Editing a minibinder against the copper chaperone CopZ

The target is the copper chaperone CopZ from Niabella.

Target sequence: MKLIEVFKTNVLDKAAARELAKSLRRLFPGSKISFDLDDCDRILRIESPAPIDVRQVTFSLKTEGYRADVLH

Starting minibinder: ESYIYIVKLKELLKKLDDFKAIVEKNPEAKKDKDFIDAVRNYAYEFLSLNNEFLKEFEDNEEEKELKDEFNELKYKFFDRVEELL

Computed backbone of the complex, before any changes:
Amino acid sequence: MKLIEVFKTNVLDKAAARELAKSLRRLFPGSKISFDLDDCDRILRIESPAPIDVRQVTFSLKTEGYRADVLH
Amino acid sequence: ESYIYIVKLKELLKKLDDFKAIVEKNPEAKKDKDFIDAVRNYAYEFLSLNNEFLKEFEDNEEEKELKDEFNELKYKFFDRVEELL
């Protein structure tokens, strides 16, 4: 079973996205994590075999000075 | 041994409560760079602690009460950081 969460972010560059993705992979093992920085909303997509803790994602980005708002 | 994660998370929460008291007396403290950096540093300590907890206990089916207590404190910690950052 695959579970997907999508976030609007203010992440601007690929280096930051790569480091955030690395951190998020430690939090969500086995997850596919991608940023679409060409999107106007700087989309973060997490695909996981297990439920995704949205608050943990928001917290992790906020710690690095970024926002993540879950999209419905 | 496993209880150390709870003790450490409670200590982190206490540190944030000290910062909350500062903000209650001086709301402009939230805009100070040194204040922001200090709160962020405790958030990093939490992330490190959480990562180690997950490594040790995520697949452990016997420690449900420990996991529940840790998660309760974790969401409290998130609340405090949201108030300060």

Nothing here is measured in a lab: every structure and every outcome is a computer prediction.

The first mutant carries the binder edit F78M, and the model output is greatly impaired binding compared with the starting design, which serves as the template. F78 sits on the binder's helix 4 and lies against the target's R55, Q56 and F59. Methionine reaches the same residues, but elsewhere binder A43 loses contact with target T63, and binder F77 with target F59. A flexible chain may support the surrounding packing less well than a flat, rigid ring. The template keeps F78.

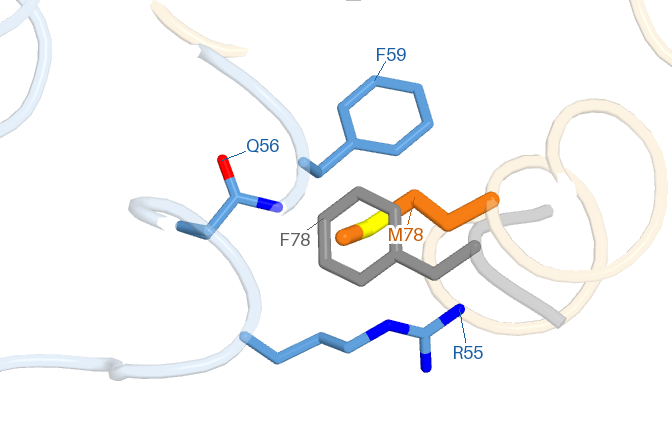
F78M beside target R55, Q56 and F59, with the old side chain in gray, the new one in orange and the target's residues in blue. Here and below, any dashes link polar atoms that lie close in one sampled model; the text counts only contacts that most of the models share.

With L54I, the binder is expected to bind about as tightly as the template. L54, on helix 3, only grazes the target's L27. Isoleucine, just as hydrophobic but branched closer to the backbone, settles against L27, while binder A43 loses its contact with target F59. The gain and the loss may offset each other, and the edit is not carried forward.

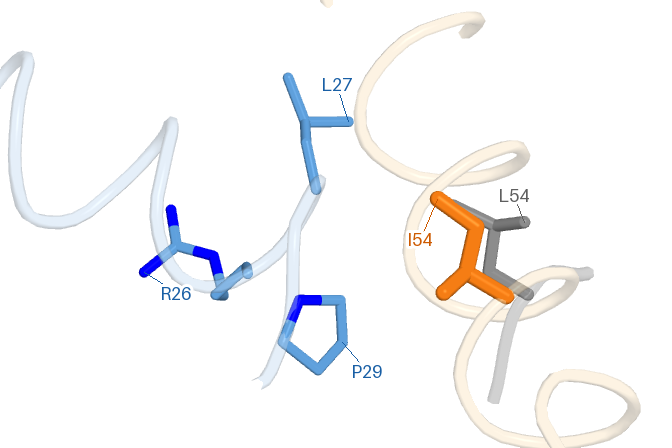
L54I with target R26, L27 and P29.

Taken on its own, L47I appears binding-neutral in the prediction. The leucine on helix 3 rests against both F59 and T63 of the target, whereas the isoleucine keeps only F59. This suggests that either branched hydrocarbon can cover the target's aromatic ring, and that touching T63 from this position matters less. L47 stays.

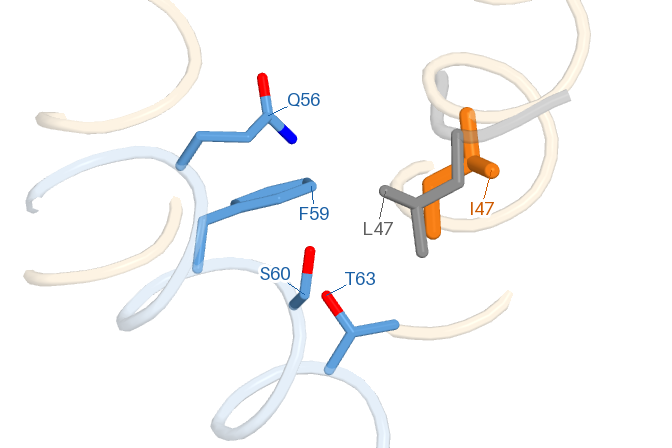
L47I with target Q56, F59, S60 and T63.

Let's talk about D79S. It is predicted to hurt binding badly. In the template, D79 on helix 4 forms a salt bridge with the target's R55, a pairing of opposite charges that neutral serine cannot make. The mutant has no reliable placement on the target, so its contacts are unknown, but the lost charge is a likely cause. The edit is dropped.

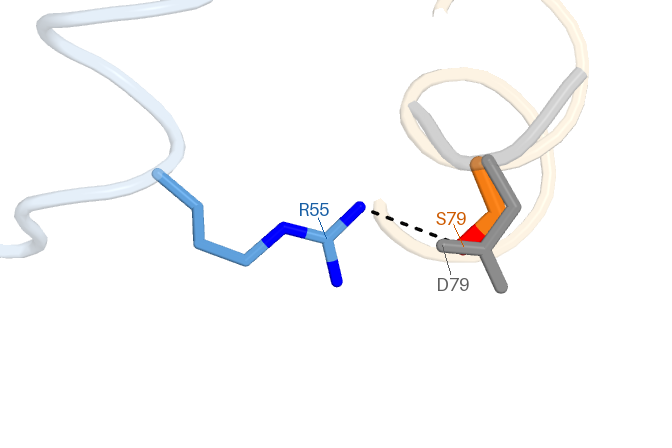
D79S with target R55.

The model output for V81D is also severely impaired binding. V81, on helix 4, is one of several nonpolar binder residues gathered around the target's F59. With aspartate there, the prediction does not settle on a trustworthy complex. A carboxylate is costly to pull out of water, and a phenyl ring probably offers it little in return. The template keeps its valine.

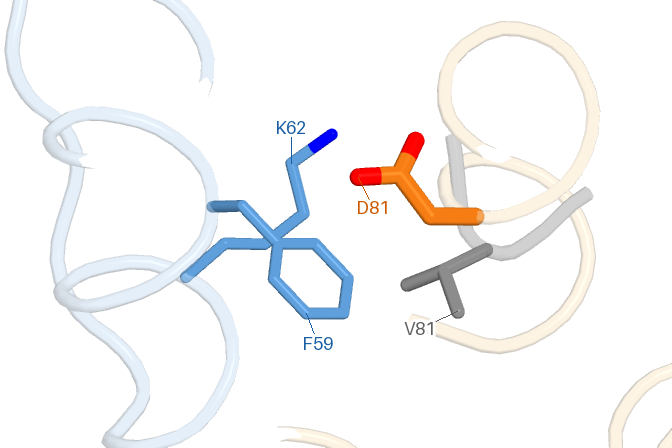
V81D with target F59 and K62.

With F78N, the binder is expected to bind far less tightly. The edit replaces the large ring that spans target R55, Q56 and F59 with a short, polar amide, and where this mutant would sit is uncertain. Asparagine presumably cannot supply the shape or the broad nonpolar surface that phenylalanine presents from helix 4, so F78 remains.

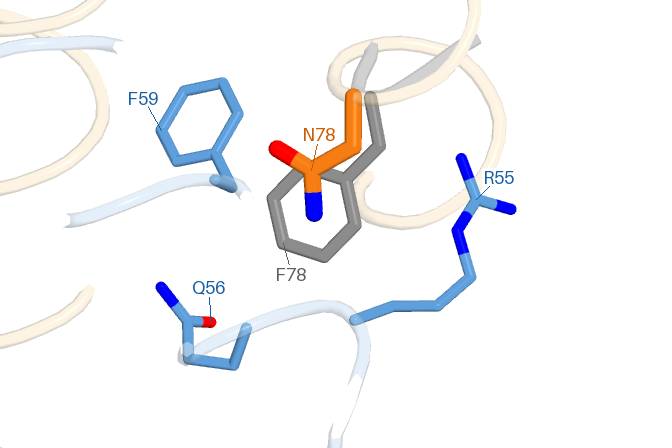
F78N laid onto the template's pose, with target R55, Q56 and F59.

By itself, K74F appears to strongly disfavor binding in the model. K74, on helix 4, makes a salt bridge with D53, which sits in a loop of the target. Phenylalanine has no charge to offer that aspartate, and the mutant yields no dependable arrangement from which to read new contacts. The likely lesson is that this part of the target is better served by a charge partner than by extra hydrophobic surface. The edit is set aside.

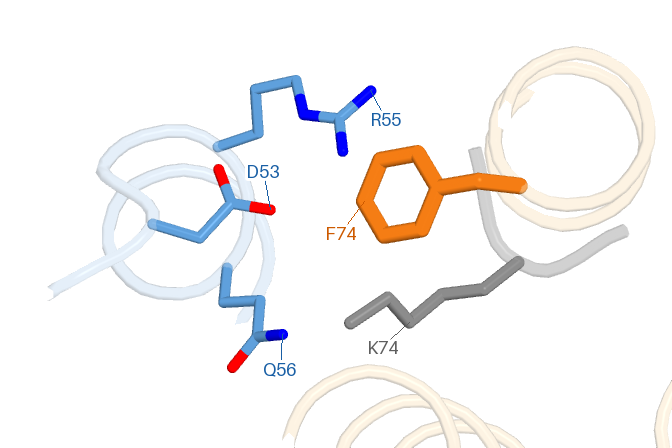
K74F with target D53, R55 and Q56.

Next is Y75R, which is predicted to do major harm to binding. Y75 has two jobs on helix 4: it hydrogen-bonds to target D53, and it lies against both D53 and R55. Arginine could in principle pair with D53, but it also brings a positive charge near the target's R55 and gives up the aromatic ring. Either could contribute, though the mutant complex is too uncertain to tell. Y75 stays.

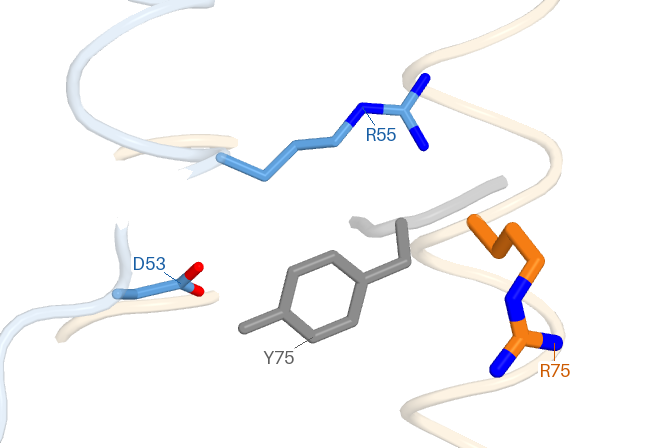
Y75R with target D53 and R55.

For E58W, the model returns much weaker binding. E58 lies in a binder loop and has no consistent contact with the target. Tryptophan gains one, leaning on the target's P51, yet the design fares far worse. The contacts do not explain the drop, but the result shows that adding a contact need not improve a design. The template keeps E58.

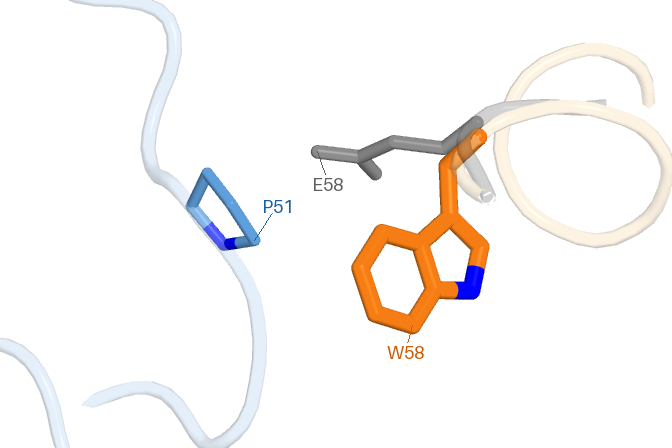
E58W with target P51, the template binder laid onto the mutant's pose.

With F78Y, binding is expected to be far weaker. Tyrosine differs from phenylalanine only by a hydroxyl group, and it meets the same target residues, R55, Q56 and F59, so the contacts alone do not account for the loss. One possibility is that the site fits phenylalanine closely and tolerates neither the extra length nor the polar tip. The edit is discarded.

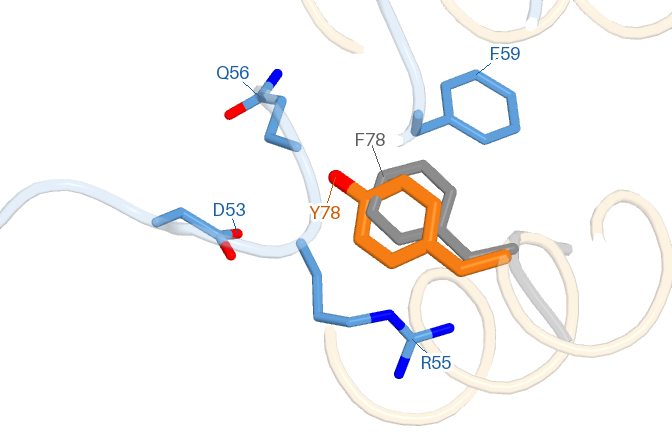
F78Y with target D53, R55, Q56 and F59.

Taken alone, L85W appears to leave predicted binding about where it is. L85 is the binder's last residue, just beyond helix 4, and it only brushes the target's K62. The much larger tryptophan spreads across target F59, K62 and T63 with no clear benefit. A chain end may be mobile enough to accommodate a big ring without gaining much from it. The template retains L85.

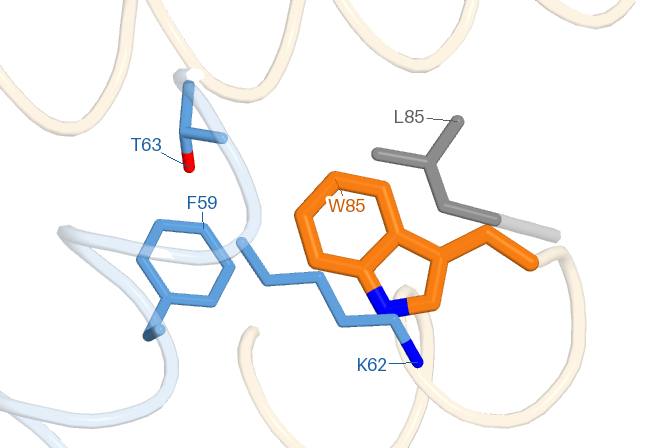
L85W with target F59, K62 and T63.

Let's turn to A43L. It hurts modelled binding a great deal. A43, on helix 3, tucks its lone methyl group against the target's F59 and T63. Leucine is also nonpolar but needs considerably more room, and the mutant cannot be placed on the target with confidence. The helix probably passes too close to the target here to fit the larger side chain, and the alanine is kept.

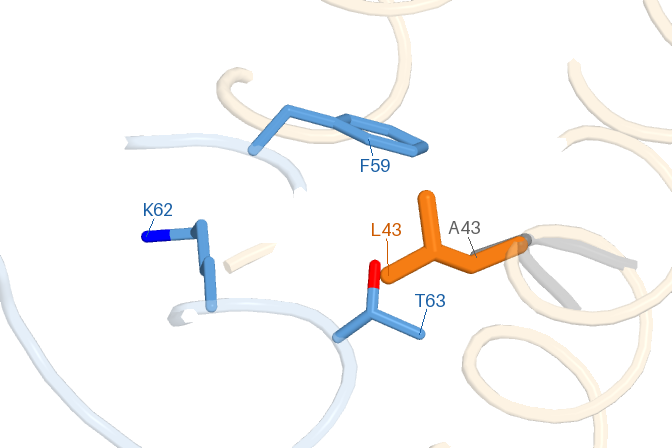
A43L laid onto the template's pose, with target F59, K62 and T63.

The computed result for R40L is sharply impaired binding. In the template, R40 reaches from helix 3 to make a hydrogen bond with the backbone of target T63. Leucine is shorter and its side chain cannot hydrogen-bond. No credible complex emerges for the mutant, so it is only an inference that this spot needs arginine's reach or its polar end. R40 stays.

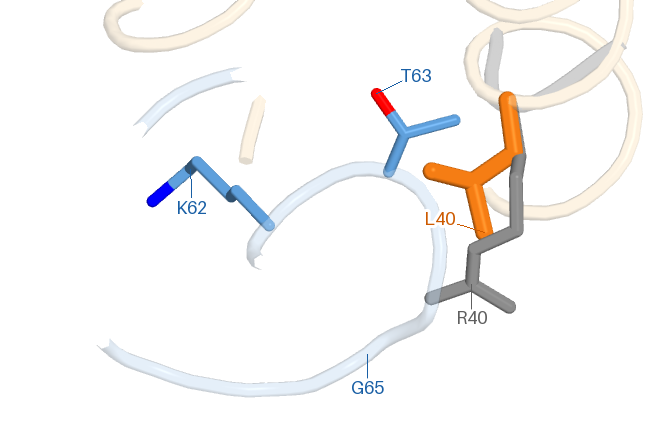
R40L laid onto the template's pose, with target K62, T63 and G65.

With K74L, the binder is expected to hold the target much less tightly. Once again the salt bridge from helix 4 to target D53 is removed, and once again the mutant's position is unresolved. An aromatic and an aliphatic replacement now give the same outcome, which points to the missing positive charge more than to the bulk of a ring. The template keeps its lysine.

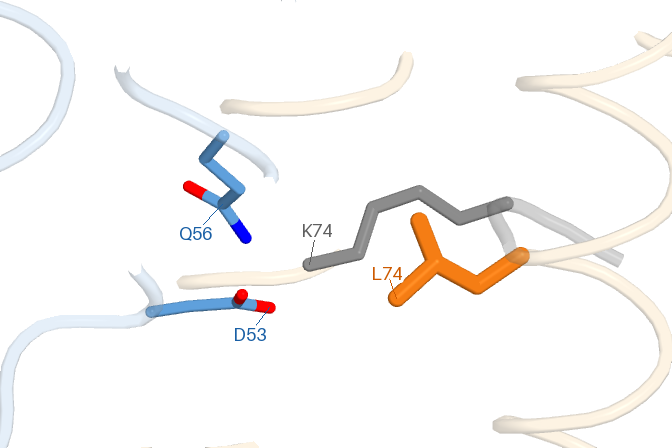
K74L with target D53 and Q56.

Taken on its own, Y44R appears to favor binding in the prediction. Y44, on helix 3, rests on target T63 and E64 and hydrogen-bonds to E64. Arginine still lies against T63, and its charged end forms a salt bridge with E64. Binder R40 loses its hydrogen bond to the T63 backbone in the process, but giving the target's glutamate an oppositely charged partner seems to outweigh that. The Y44R mutant becomes the template.

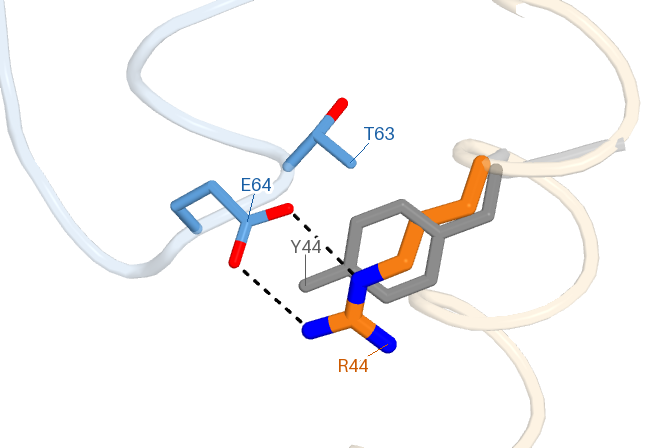
Y44R with target T63 and E64.

Now consider N50H. It is predicted to make little difference to binding. In the new template, N50 on helix 3 makes only glancing contact with the target's L27 and Q56. Histidine brings its ring up against L27 but gains no hydrogen bond to Q56. That added packing seems insufficient by itself, and the edit is not kept.

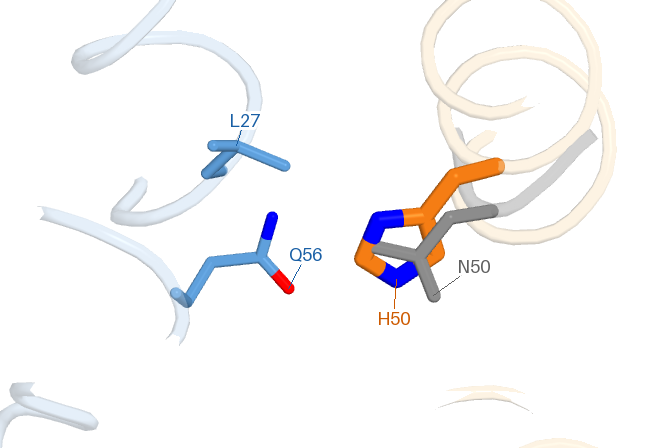
N50H with target L27 and Q56.

The model output for N50Q is improved binding. Glutamine carries the same amide as asparagine on a chain one carbon longer. Where asparagine only skims the target, glutamine both lies against L27 and hydrogen-bonds to Q56. Since histidine reaches L27 without a clear gain, the hydrogen bond, alone or together with the packing, is the likelier source of the benefit. N50Q joins Y44R in the template.

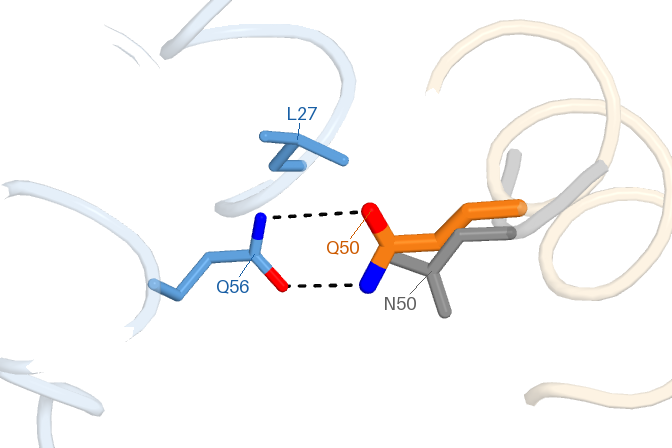
N50Q with target L27 and Q56.

With L47I, now made on the template carrying Y44R and N50Q, the binder is again expected to bind about as tightly. This time isoleucine preserves both of leucine's contacts, to target F59 and T63. The outcome is similar whether or not the T63 contact survives, which supports the idea that this helix 3 position mainly provides hydrophobic cover for F59. L47 is retained.

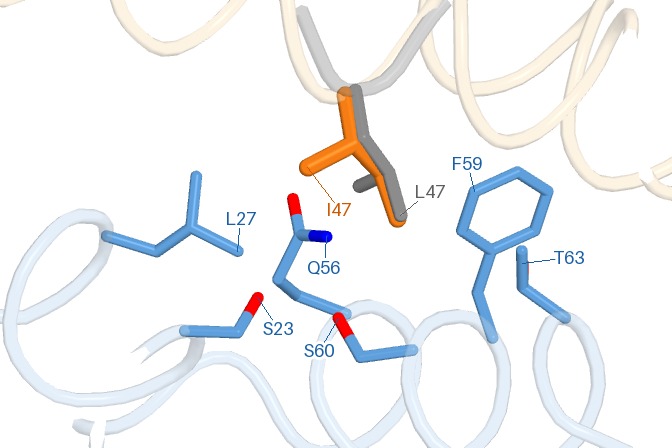
L47I with target S23, L27, Q56, F59, S60 and T63.

Let's talk about F78L. It is predicted to hurt binding severely. Leucine still touches target R55 and F59 from helix 4 but loses Q56, and binder Y75 no longer rests on R55. Hydrophobic character alone is apparently not enough here. With methionine, asparagine and tyrosine also faring far worse, the site seems to call for the particular size and shape of an unsubstituted phenyl ring. The template keeps F78.

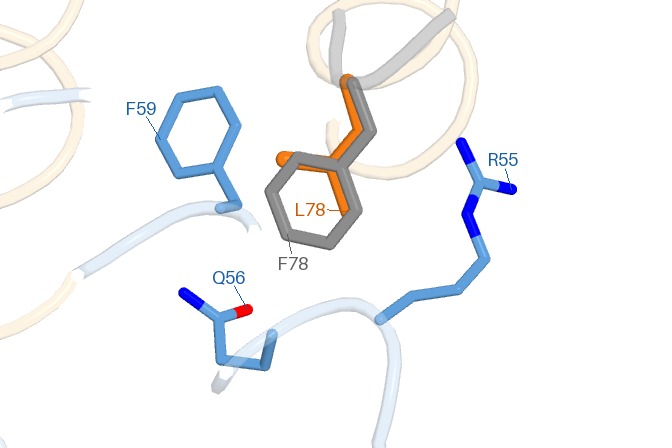
F78L with target R55, Q56 and F59.

The best design overall is the starting minibinder with Y44R and N50Q. It is predicted to bind far better than the start, and its interface is modelled with confidence.

Final minibinder: ESYIYIVKLKELLKKLDDFKAIVEKNPEAKKDKDFIDAVRNYAREFLSLQNEFLKEFEDNEEEKELKDEFNELKYKFFDRVEELL

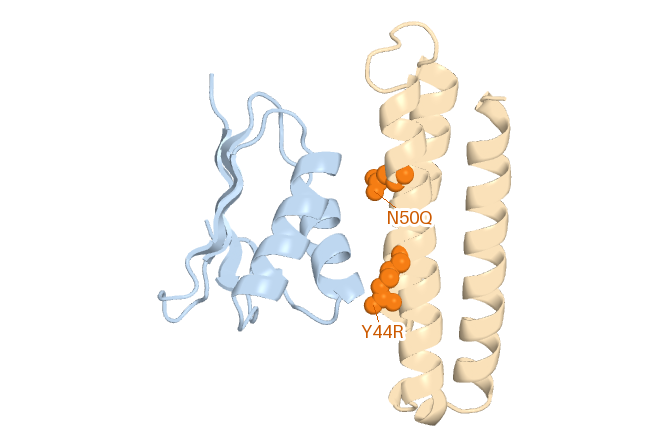
The whole final complex, with the target in pale blue, the binder in pale orange and the side chains changed by Y44R and N50Q as orange spheres.

For this target, the predictions favor a closely fitted nonpolar patch around its F59, supplied by binder A43, F46 and L47 on helix 3 and F77, F78 and V81 on helix 4. Among the side chains tried, position 78 needs phenylalanine, position 43 prefers small alanine to leucine, and position 81 prefers nonpolar valine to aspartate. Position 47 accepts either leucine or isoleucine. F46 and F77 are untested, so their role rests on the modelled contacts alone.

Around that patch, the predictions favor a matching partner for the target's charged and polar groups. Target D53 takes a lysine at binder position 74 and a hydrogen-bonding tyrosine at 75. Target R55 pairs with acidic residues at 79 and at the untested 82. Target E64 is better served by arginine than by tyrosine at 44, and target L27 and Q56 by glutamine than by asparagine or histidine at 50. Arginine is also worth keeping at 40, where it lies against target T63 in the final design.

The edits to avoid, by these predictions, are those that remove a salt bridge, put a charge against target F59, crowd position 43, replace the ring at 75 or 78, or swap binder R40 for leucine. Extra hydrophobic contact at the margins offers no predicted gain: isoleucine at 54 and tryptophan at 85 change little, and tryptophan at 58 is much worse. The modelled gains come from leaving the nonpolar core intact and improving the polar partnerships around it.